Target, a protostome histone H3 lysine-79 methyltransferase sequence: MIDEIEITSEDVFLDLGSGVGQVVLQMAAATPCKICLGVEKADVPSRYAEQMTASFKKWMGWYGKKYGEYKLLKGDFLTQEYREKITSASIVFVNNFAFGPTVDHSLKERFADLKDGARIVSSKSFCPLNFRITDRNLS

Starting design, an 85-residue minibinder: PRDSVERVGGYTILTIRSRRRASRRFRRFARDLAASAREARRLPREARRRARRAGNDSPESIYAAEFLAYLPVFFRFLPRFLRRN

In silico complex, binder last:
Amino acid sequence: MIDEIEITSEDVFLDLGSGVGQVVLQMAAATPCKICLGVEKADVPSRYAEQMTASFKKWMGWYGKKYGEYKLLKGDFLTQEYREKITSASIVFVNNFAFGPTVDHSLKERFADLKDGARIVSSKSFCPLNFRITDRNLS
Amino acid sequence: PRDSVERVGGYTILTIRSRRRASRRFRRFARDLAASAREARRLPREARRRARRAGNDSPESIYAAEFLAYLPVFFRFLPRFLRRN
């Protein structure tokens, strides 16, 4: 109990590579997060995200269901513009299975600046975030 | 403090500089998201194959076929994520 971290209204959720927004909408429906954000670079998925949100709002309104604030953003999450959004998030979701070493390294560098207790849900395990050869690693 | 790591539904949960772990509720969400993602890969892949056999292989047509296969999966899993009113 006291060794677990719960989701609260203080949490900020971020989906890196949010596609059509599925995960963001599910988290907005499921949790009291202050805000649920998604970032997607590609044009076509971003266009279909508008249709997804329209369908979601109709469904939730018809059934009288509450949901939290969300934003689906079009952009490249590795640019400087998005650095603070990443480091300010308390819950990060990323489907990184097909990422190459350069993208993984860039994300690890940003993830090192996350706050204590931040949680990252990923499809492929990241290596330890602080990749340095140190005495701690040799001990 | 060190990071903590756990596996749920084929996904990894990494908790930054904390020995505390994700709650049971959070782990259930991650498991359900992983299950939803697995289903969402299978059905759109079938739809993509069908579109290509029909000669509709433009990027726009492929995304449209995948999206239309995707909607039922999203709404089948959505009730698992709803907060109680």

The binder's second strand pairs with the target strand running from Gly117 to Ser122, and a loop follows the target's N-terminal residues. Its first helix lies near target Ile7, Met27 and Phe93, and its second runs along the target helix bearing Tyr48, Met52 and Trp59. All structures and binding outcomes here are computed, and none is measured. Substitutions are always in the binder.

## Thr15 and Ala64

Strand residue Thr15 touches target Gly117 and Arg119, while Ala64 in the second helix grazes target Tyr48. Is binding diminished in the Thr15→Val, Ala64→Arg variant?

Prediction: No, it is enhanced, and this becomes the working design. Val15 keeps the same partners, and Arg64 rests against Tyr48. Valine suits strands and arginine can lie along an aromatic ring, so either could contribute.

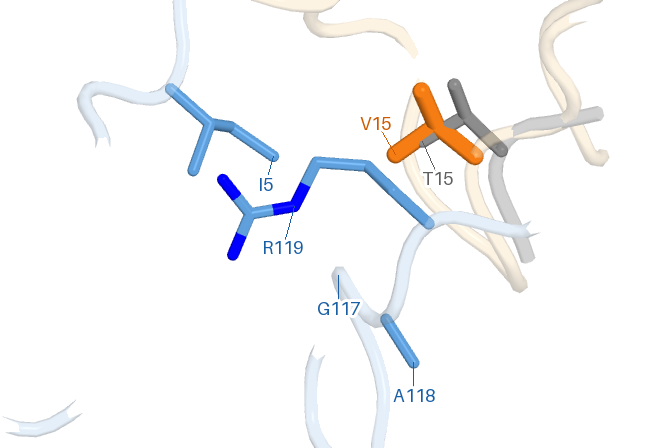
Thr15→Val near target Gly117, Ala118 and Arg119, with the old side chain gray, the new one orange and target residues blue. Each close-up shows one of several predicted models, with close polar atoms joined by dashes; the description keeps to bonds found in a majority of the models.

## Tyr11 and Arg24

Strand residue Tyr11 contacts target Phe93, Val121 and Ser123, and Arg24 in the first helix brushes target Glu4. Is the Tyr11→His, Arg24→Ile variant the better binder?

Prediction: No, far worse. His11 only skims target Ser122 and Ser123, and Ile24 has no lasting partner. Lost hydrophobic packing at position 11 is a plausible cause, though Ile24 may share responsibility.

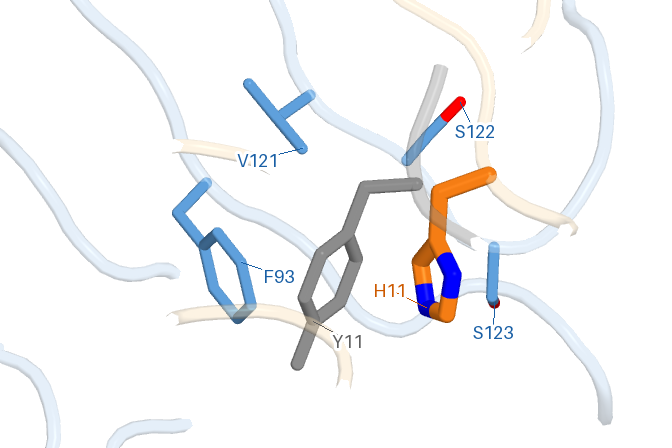
Tyr11→His beside target Phe93, Val121, Ser122 and Ser123.

## Arg17 and Arg27

Loop residue Arg17 hydrogen-bonds to the target backbone at Ala112 and Leu114 and forms a salt bridge with Asp116. Arg27, in the first helix, pairs with target Glu4. Do Arg17→Phe and Arg27→Ile together compromise recognition?

Prediction: Yes, severely. Phe17 lies against target Asp116 and Arg132, while Ile27 loses touch with the target. Neither can replace a salt bridge, but their separate costs are unknown.

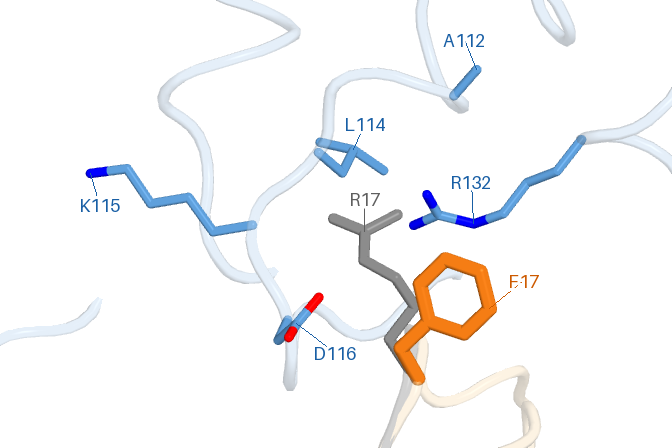
Arg17→Phe among target Ala112, Leu114, Asp116 and Arg132.

## Ser18

Loop residue Ser18 lightly touches target Ile5 and Gly117. Ser18→Asn would impair recognition: true?

Prediction: True, recognition would be impaired. Asn18 grazes only Gly117, and binder Arg20 loses its hold on target Asp3, Glu4 and Ile5. The larger side chain may shift the loop.

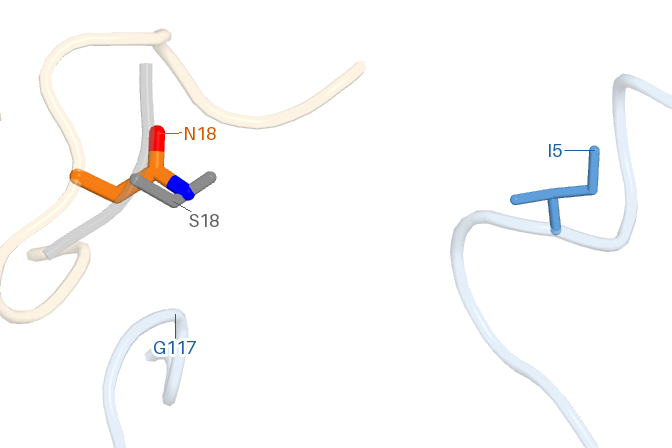
Ser18→Asn near target Ile5 and Gly117.

## Leu82

Just past the second helix, Leu82 nestles against target Trp59, Met60 and Lys65. Is binding diminished in the Leu82→Trp variant?

Prediction: Yes, it is diminished. Trp82 keeps Met60 and Lys65 but trades Trp59 for the target's Tyr63. The double ring may be too bulky for leucine's niche.

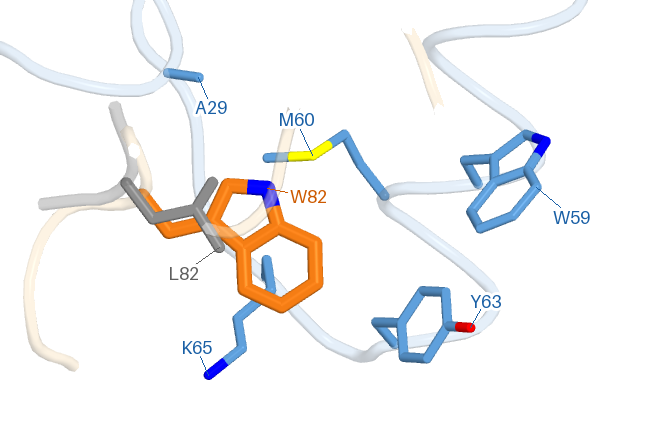
Leu82→Trp with target Trp59, Met60, Tyr63 and Lys65.

## Tyr63

The binder's Tyr63, in the second helix, covers target Val44, Pro45 and Tyr48. Is the Tyr63→Asp variant the better binder?

Prediction: No, it is worse. Asp63 reaches only Val44, and farther along the helix binder Phe75 and Pro79 lose contacts. A short, charged side chain probably covers this largely nonpolar patch poorly.

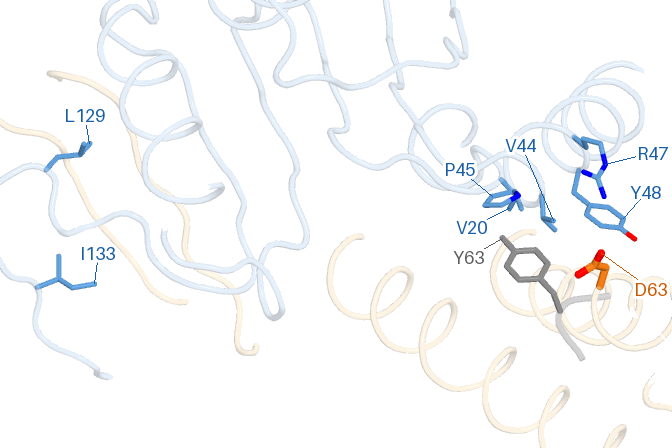
Binder Tyr63→Asp near target Val44, Pro45, Arg47 and Tyr48.

## Arg17 and Arg27 again

In the working design, these arginines still pair with target Asp116 and Glu4, respectively. Do Arg17→Tyr and Arg27→Tyr together compromise recognition?

Prediction: Yes, recognition is compromised. Tyr17 leans on Asp116, while Tyr27 meets target Arg136 and Leu138 and hydrogen-bonds to the Arg136 backbone. These contacts apparently fail to make up for what the arginines offer, though neither substitution is isolated.

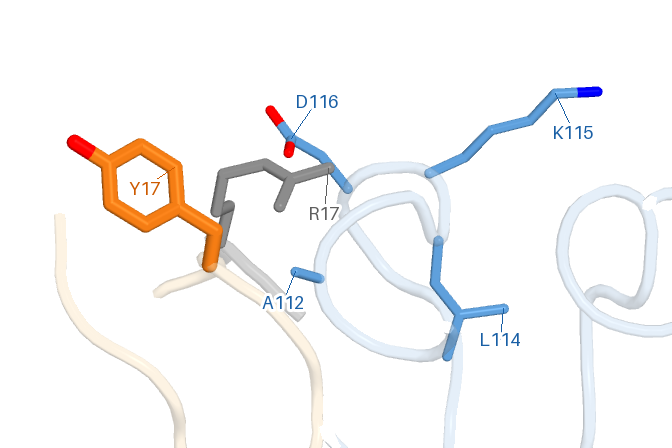
Arg17→Tyr beside target Ala112, Leu114, Lys115 and Asp116.

## Ala40

Ala40, in the first helix, makes no persistent contact with the target. Ala40→Ser would impair recognition: true?

Prediction: Not true; recognition would improve, and Ser40 joins Val15 and Arg64 in the working design. Serine has no stable target partner either, so the contacts leave this gain unexplained.

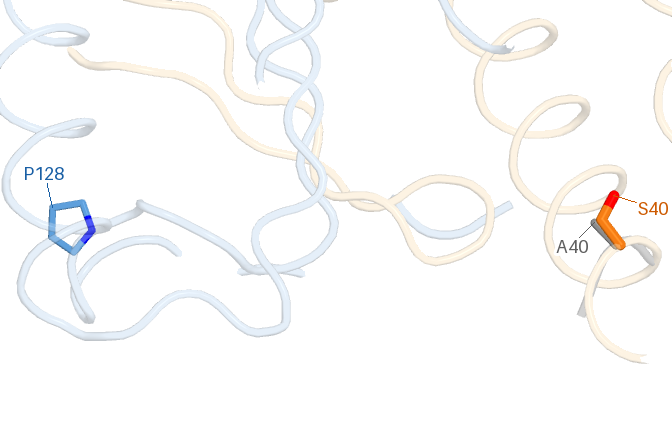
Ala40→Ser with target Pro128.

## Arg7 and Phe26

Arg7, in the first strand, has no regular target partner. Phe26, in the first helix, sits against target Ile7, Ile91 and Val121. Is binding diminished in the Arg7→Phe, Phe26→Tyr variant?

Prediction: Yes, it is diminished. Phe7 stays off the target, while Tyr26 keeps the old partners and adds target Met27. A hydroxyl may be unwelcome in this hydrophobic pocket, but Phe7 could also matter.

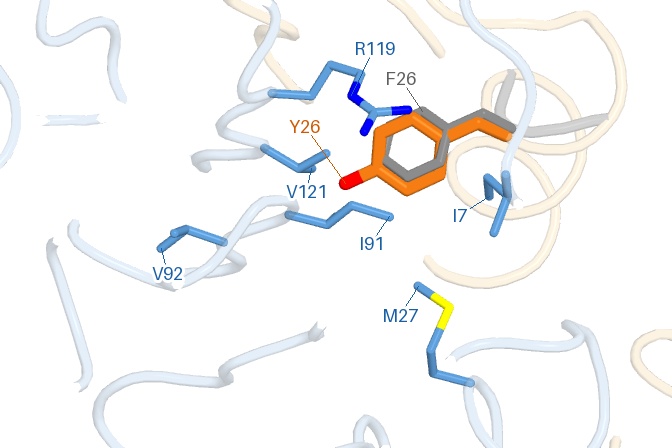
Phe26→Tyr among target Ile7, Met27, Ile91 and Val121.

## Tyr11

Tyr11 rests its ring on target Phe93, Val121 and Ser123. Is the Tyr11→Trp variant the better binder?

Prediction: No, much worse. Trp11 retains those partners and adds target Asn95 and Ser122, so the loss is not one of contact. Taken with the histidine variant, this suggests a site suited to tyrosine's particular shape and chemistry.

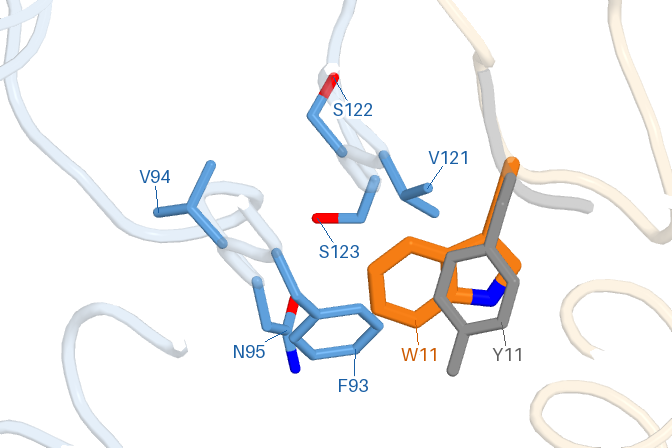
Tyr11→Trp with target Phe93, Asn95, Val121, Ser122 and Ser123.

## Arg17

Arg17 bonds to target Asp116 and to the backbone of Ala112 and Leu114. Does Arg17→Gly alone compromise recognition?

Prediction: No, recognition is essentially unaffected, and the working design is unchanged. Gly17 merely brushes Asp116, so the arginine's bonds seem dispensable. The earlier paired losses may therefore stem from replacing Arg27, from a ring at position 17, or from both.

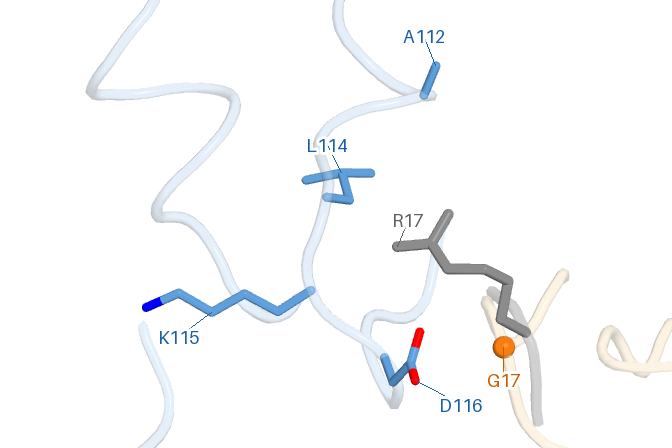
Arg17→Gly near target Ala112, Leu114, Lys115 and Asp116.

## Leu14

Strand residue Leu14 shares a backbone hydrogen bond with target Ile120, and its side chain touches Ile120 and Cys127. Leu14→Ile would impair recognition: true?

Prediction: Not true; recognition would stay about steady, and leucine remains. Ile14 loses the side-chain packing but preserves the backbone bond, which may be what counts here.

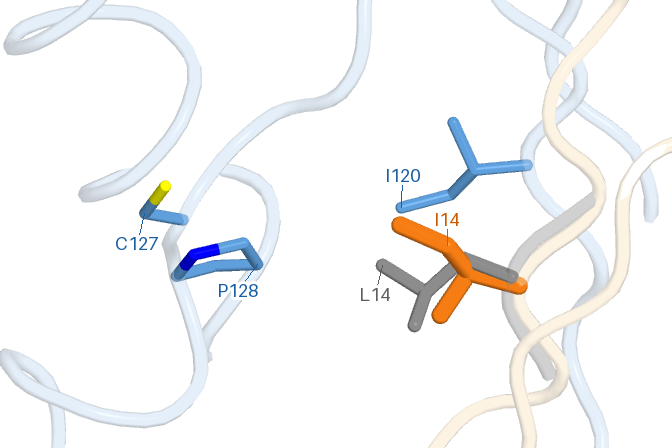
Leu14→Ile beside target Ile120, Cys127 and Pro128.

## Phe74

Phe74, in the second helix, fits among target Gln22, Leu25, Gln26, Met52 and Phe56. Is binding diminished in the Phe74→Lys variant?

Prediction: Yes, greatly. The binder sits differently, and Lys74 touches only target Trp59. A flexible, charged side chain is probably a poor substitute for a ring wedged between target helices.

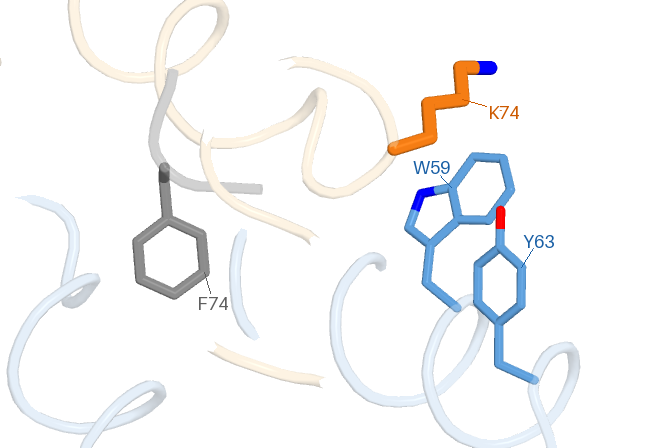
Phe74→Lys near target Trp59 and Tyr63, with the old binder laid onto the new pose.

## Ala22 and Phe29

Loop residue Ala22 skims target Glu4 and Ile5, while Phe29 in the first helix contacts target Gln26, Met27 and Ala30. Is the Ala22→Tyr, Phe29→Tyr variant the better binder?

Prediction: No, far worse. Tyr22 meets target Arg119. Tyr29 touches Ala30 and hydrogen-bonds to its backbone but leaves Gln26 and Met27, and binder Arg27 loses its salt bridge. Either substitution might displace the first helix.

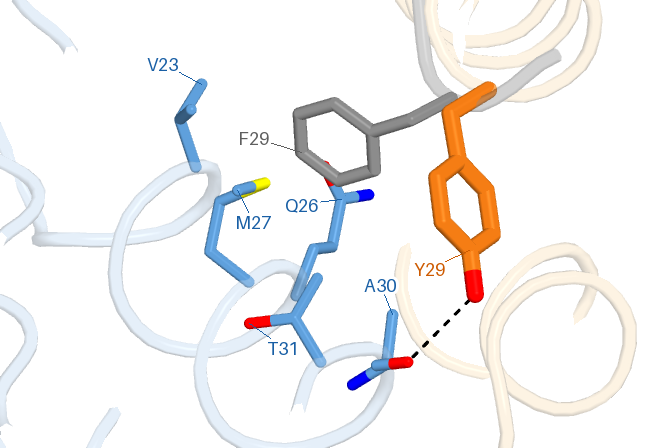
Phe29→Tyr with target Gln26, Met27, Ala30 and Thr31.

## Leu14 again

Leu14 lies against target Ile120 and Cys127, its backbone bonded to Ile120. Does Leu14→Tyr compromise recognition?

Prediction: No, recognition is about the same, and leucine again stays. Tyr14 keeps its Ile120 contacts, reaches target Phe126 and Phe131, and hydrogen-bonds to the Phe126 backbone. As with isoleucine, strand pairing seems to matter more than the side chain.

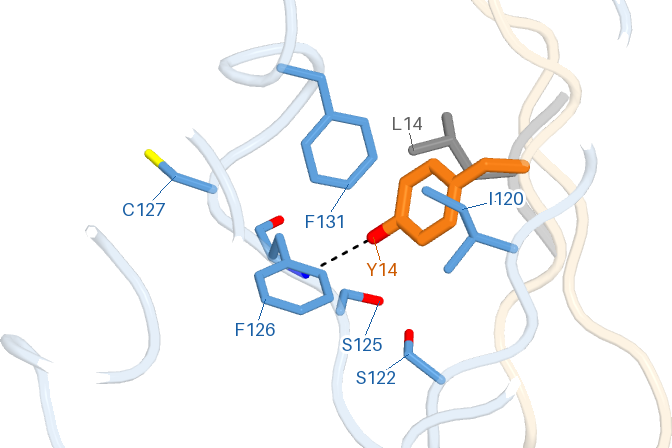
Leu14→Tyr among target Ile120, Phe126, Cys127 and Phe131.

## Leu78

Leu78, in the second helix, presses against target Phe56 and Trp59. Leu78→His would impair recognition: true?

Prediction: True, it would be badly impaired. His78 touches Phe56 and target Met60 but leaves Trp59, and binder Phe75 and Pro79 also lose contacts. A polar ring likely disrupts this hydrophobic cluster.

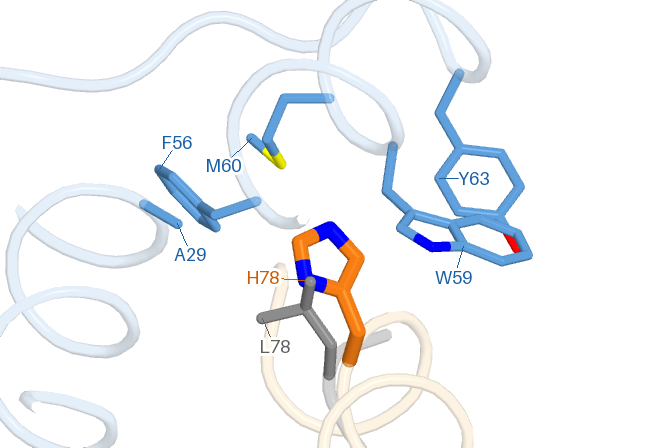
Leu78→His beside target Phe56, Trp59 and Met60.

## Phe75

Phe75, in the same helix, spans target Ser55, Phe56 and Trp59. Is binding diminished in the Phe75→Leu variant?

Prediction: Yes, sharply. Leu75 retains only Trp59, and binder Pro79 slips off that residue. Hydrophobicity alone seems insufficient; the ring's breadth probably matters.

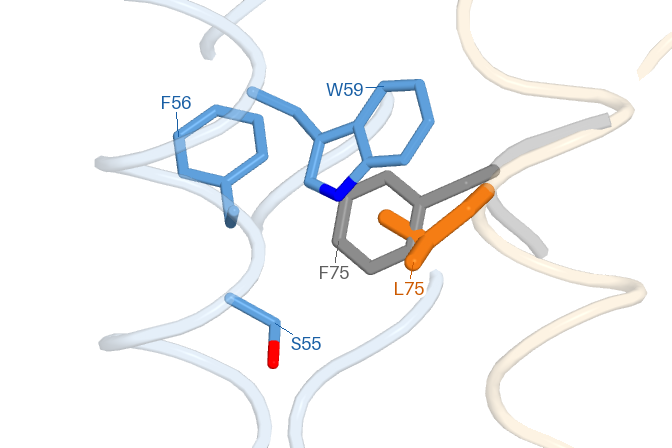
Phe75→Leu with target Ser55, Phe56 and Trp59.

## Glu6 and Leu82

The binder's Glu6, in the first strand, has no lasting target contact, while Leu82 touches target Trp59, Met60 and Lys65. Is the Glu6→Gly, Leu82→Tyr variant the better binder?

Prediction: No, it is comparable, and neither substitution is kept. Gly6 stays off the target. Tyr82 retains Met60 and Lys65 and hydrogen-bonds to Trp59, the partner that Trp82 loses. That may explain its tolerance, although Gly6 could mask an effect.

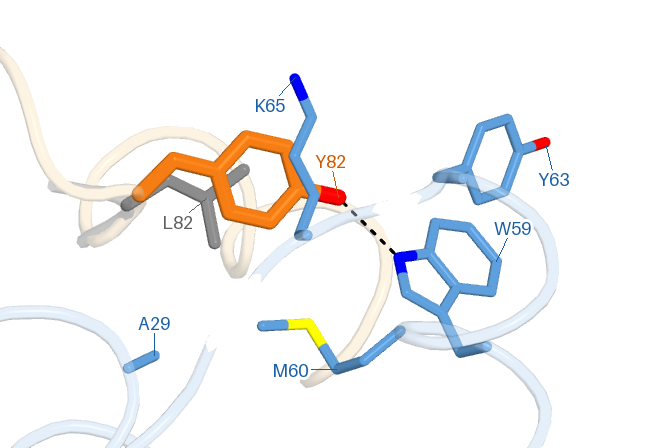
Leu82→Tyr near target Trp59, Met60, Tyr63 and Lys65.

## The resulting design

The best design overall carries Thr15→Val, Ala40→Ser and Ala64→Arg. It is predicted to bind far better than the starting design, with a confidently modelled interface.

Final sequence: PRDSVERVGGYTILVIRSRRRASRRFRRFARDLAASARESRRLPREARRRARRAGNDSPESIYRAEFLAYLPVFFRFLPRFLRRN

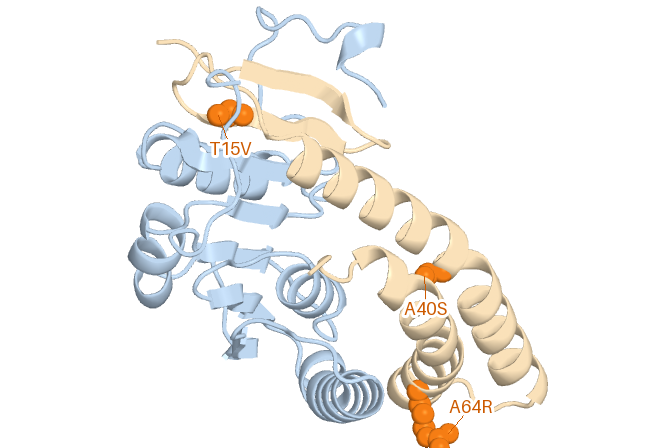
The whole final complex, with the target pale blue, the binder pale orange and side chains that differ from the start as orange spheres.

## What does this target want from a binder?

The predictions favor a closely fitted hydrophobic face on the binder's second helix: Tyr63 over target Val44, Pro45 and Tyr48, Phe74 among Leu25, Met52 and Phe56, and Phe75 and Leu78 against Phe56 and Trp59. Charged or polar replacements at 63, 74 and 78 fare poorly, as does a smaller side chain at 75. Position 82 suits leucine and perhaps tyrosine, but not tryptophan.

Along the paired strand, they favor tyrosine at 11 and intact backbone bonding, with latitude at 14 and little need for Arg17's side chain. Serine is preferred to asparagine at 18 and to alanine at 40. Val15 and Arg64 are favored as a pair. Keeping Phe26 and Phe29 on their largely nonpolar patches, and Arg27 opposite target Glu4, looks prudent, though that evidence comes only from paired substitutions.

Above all, the predictions discourage adding bulk just to gain contacts: a larger ring can touch more of this target and still be expected to bind no better, or much worse.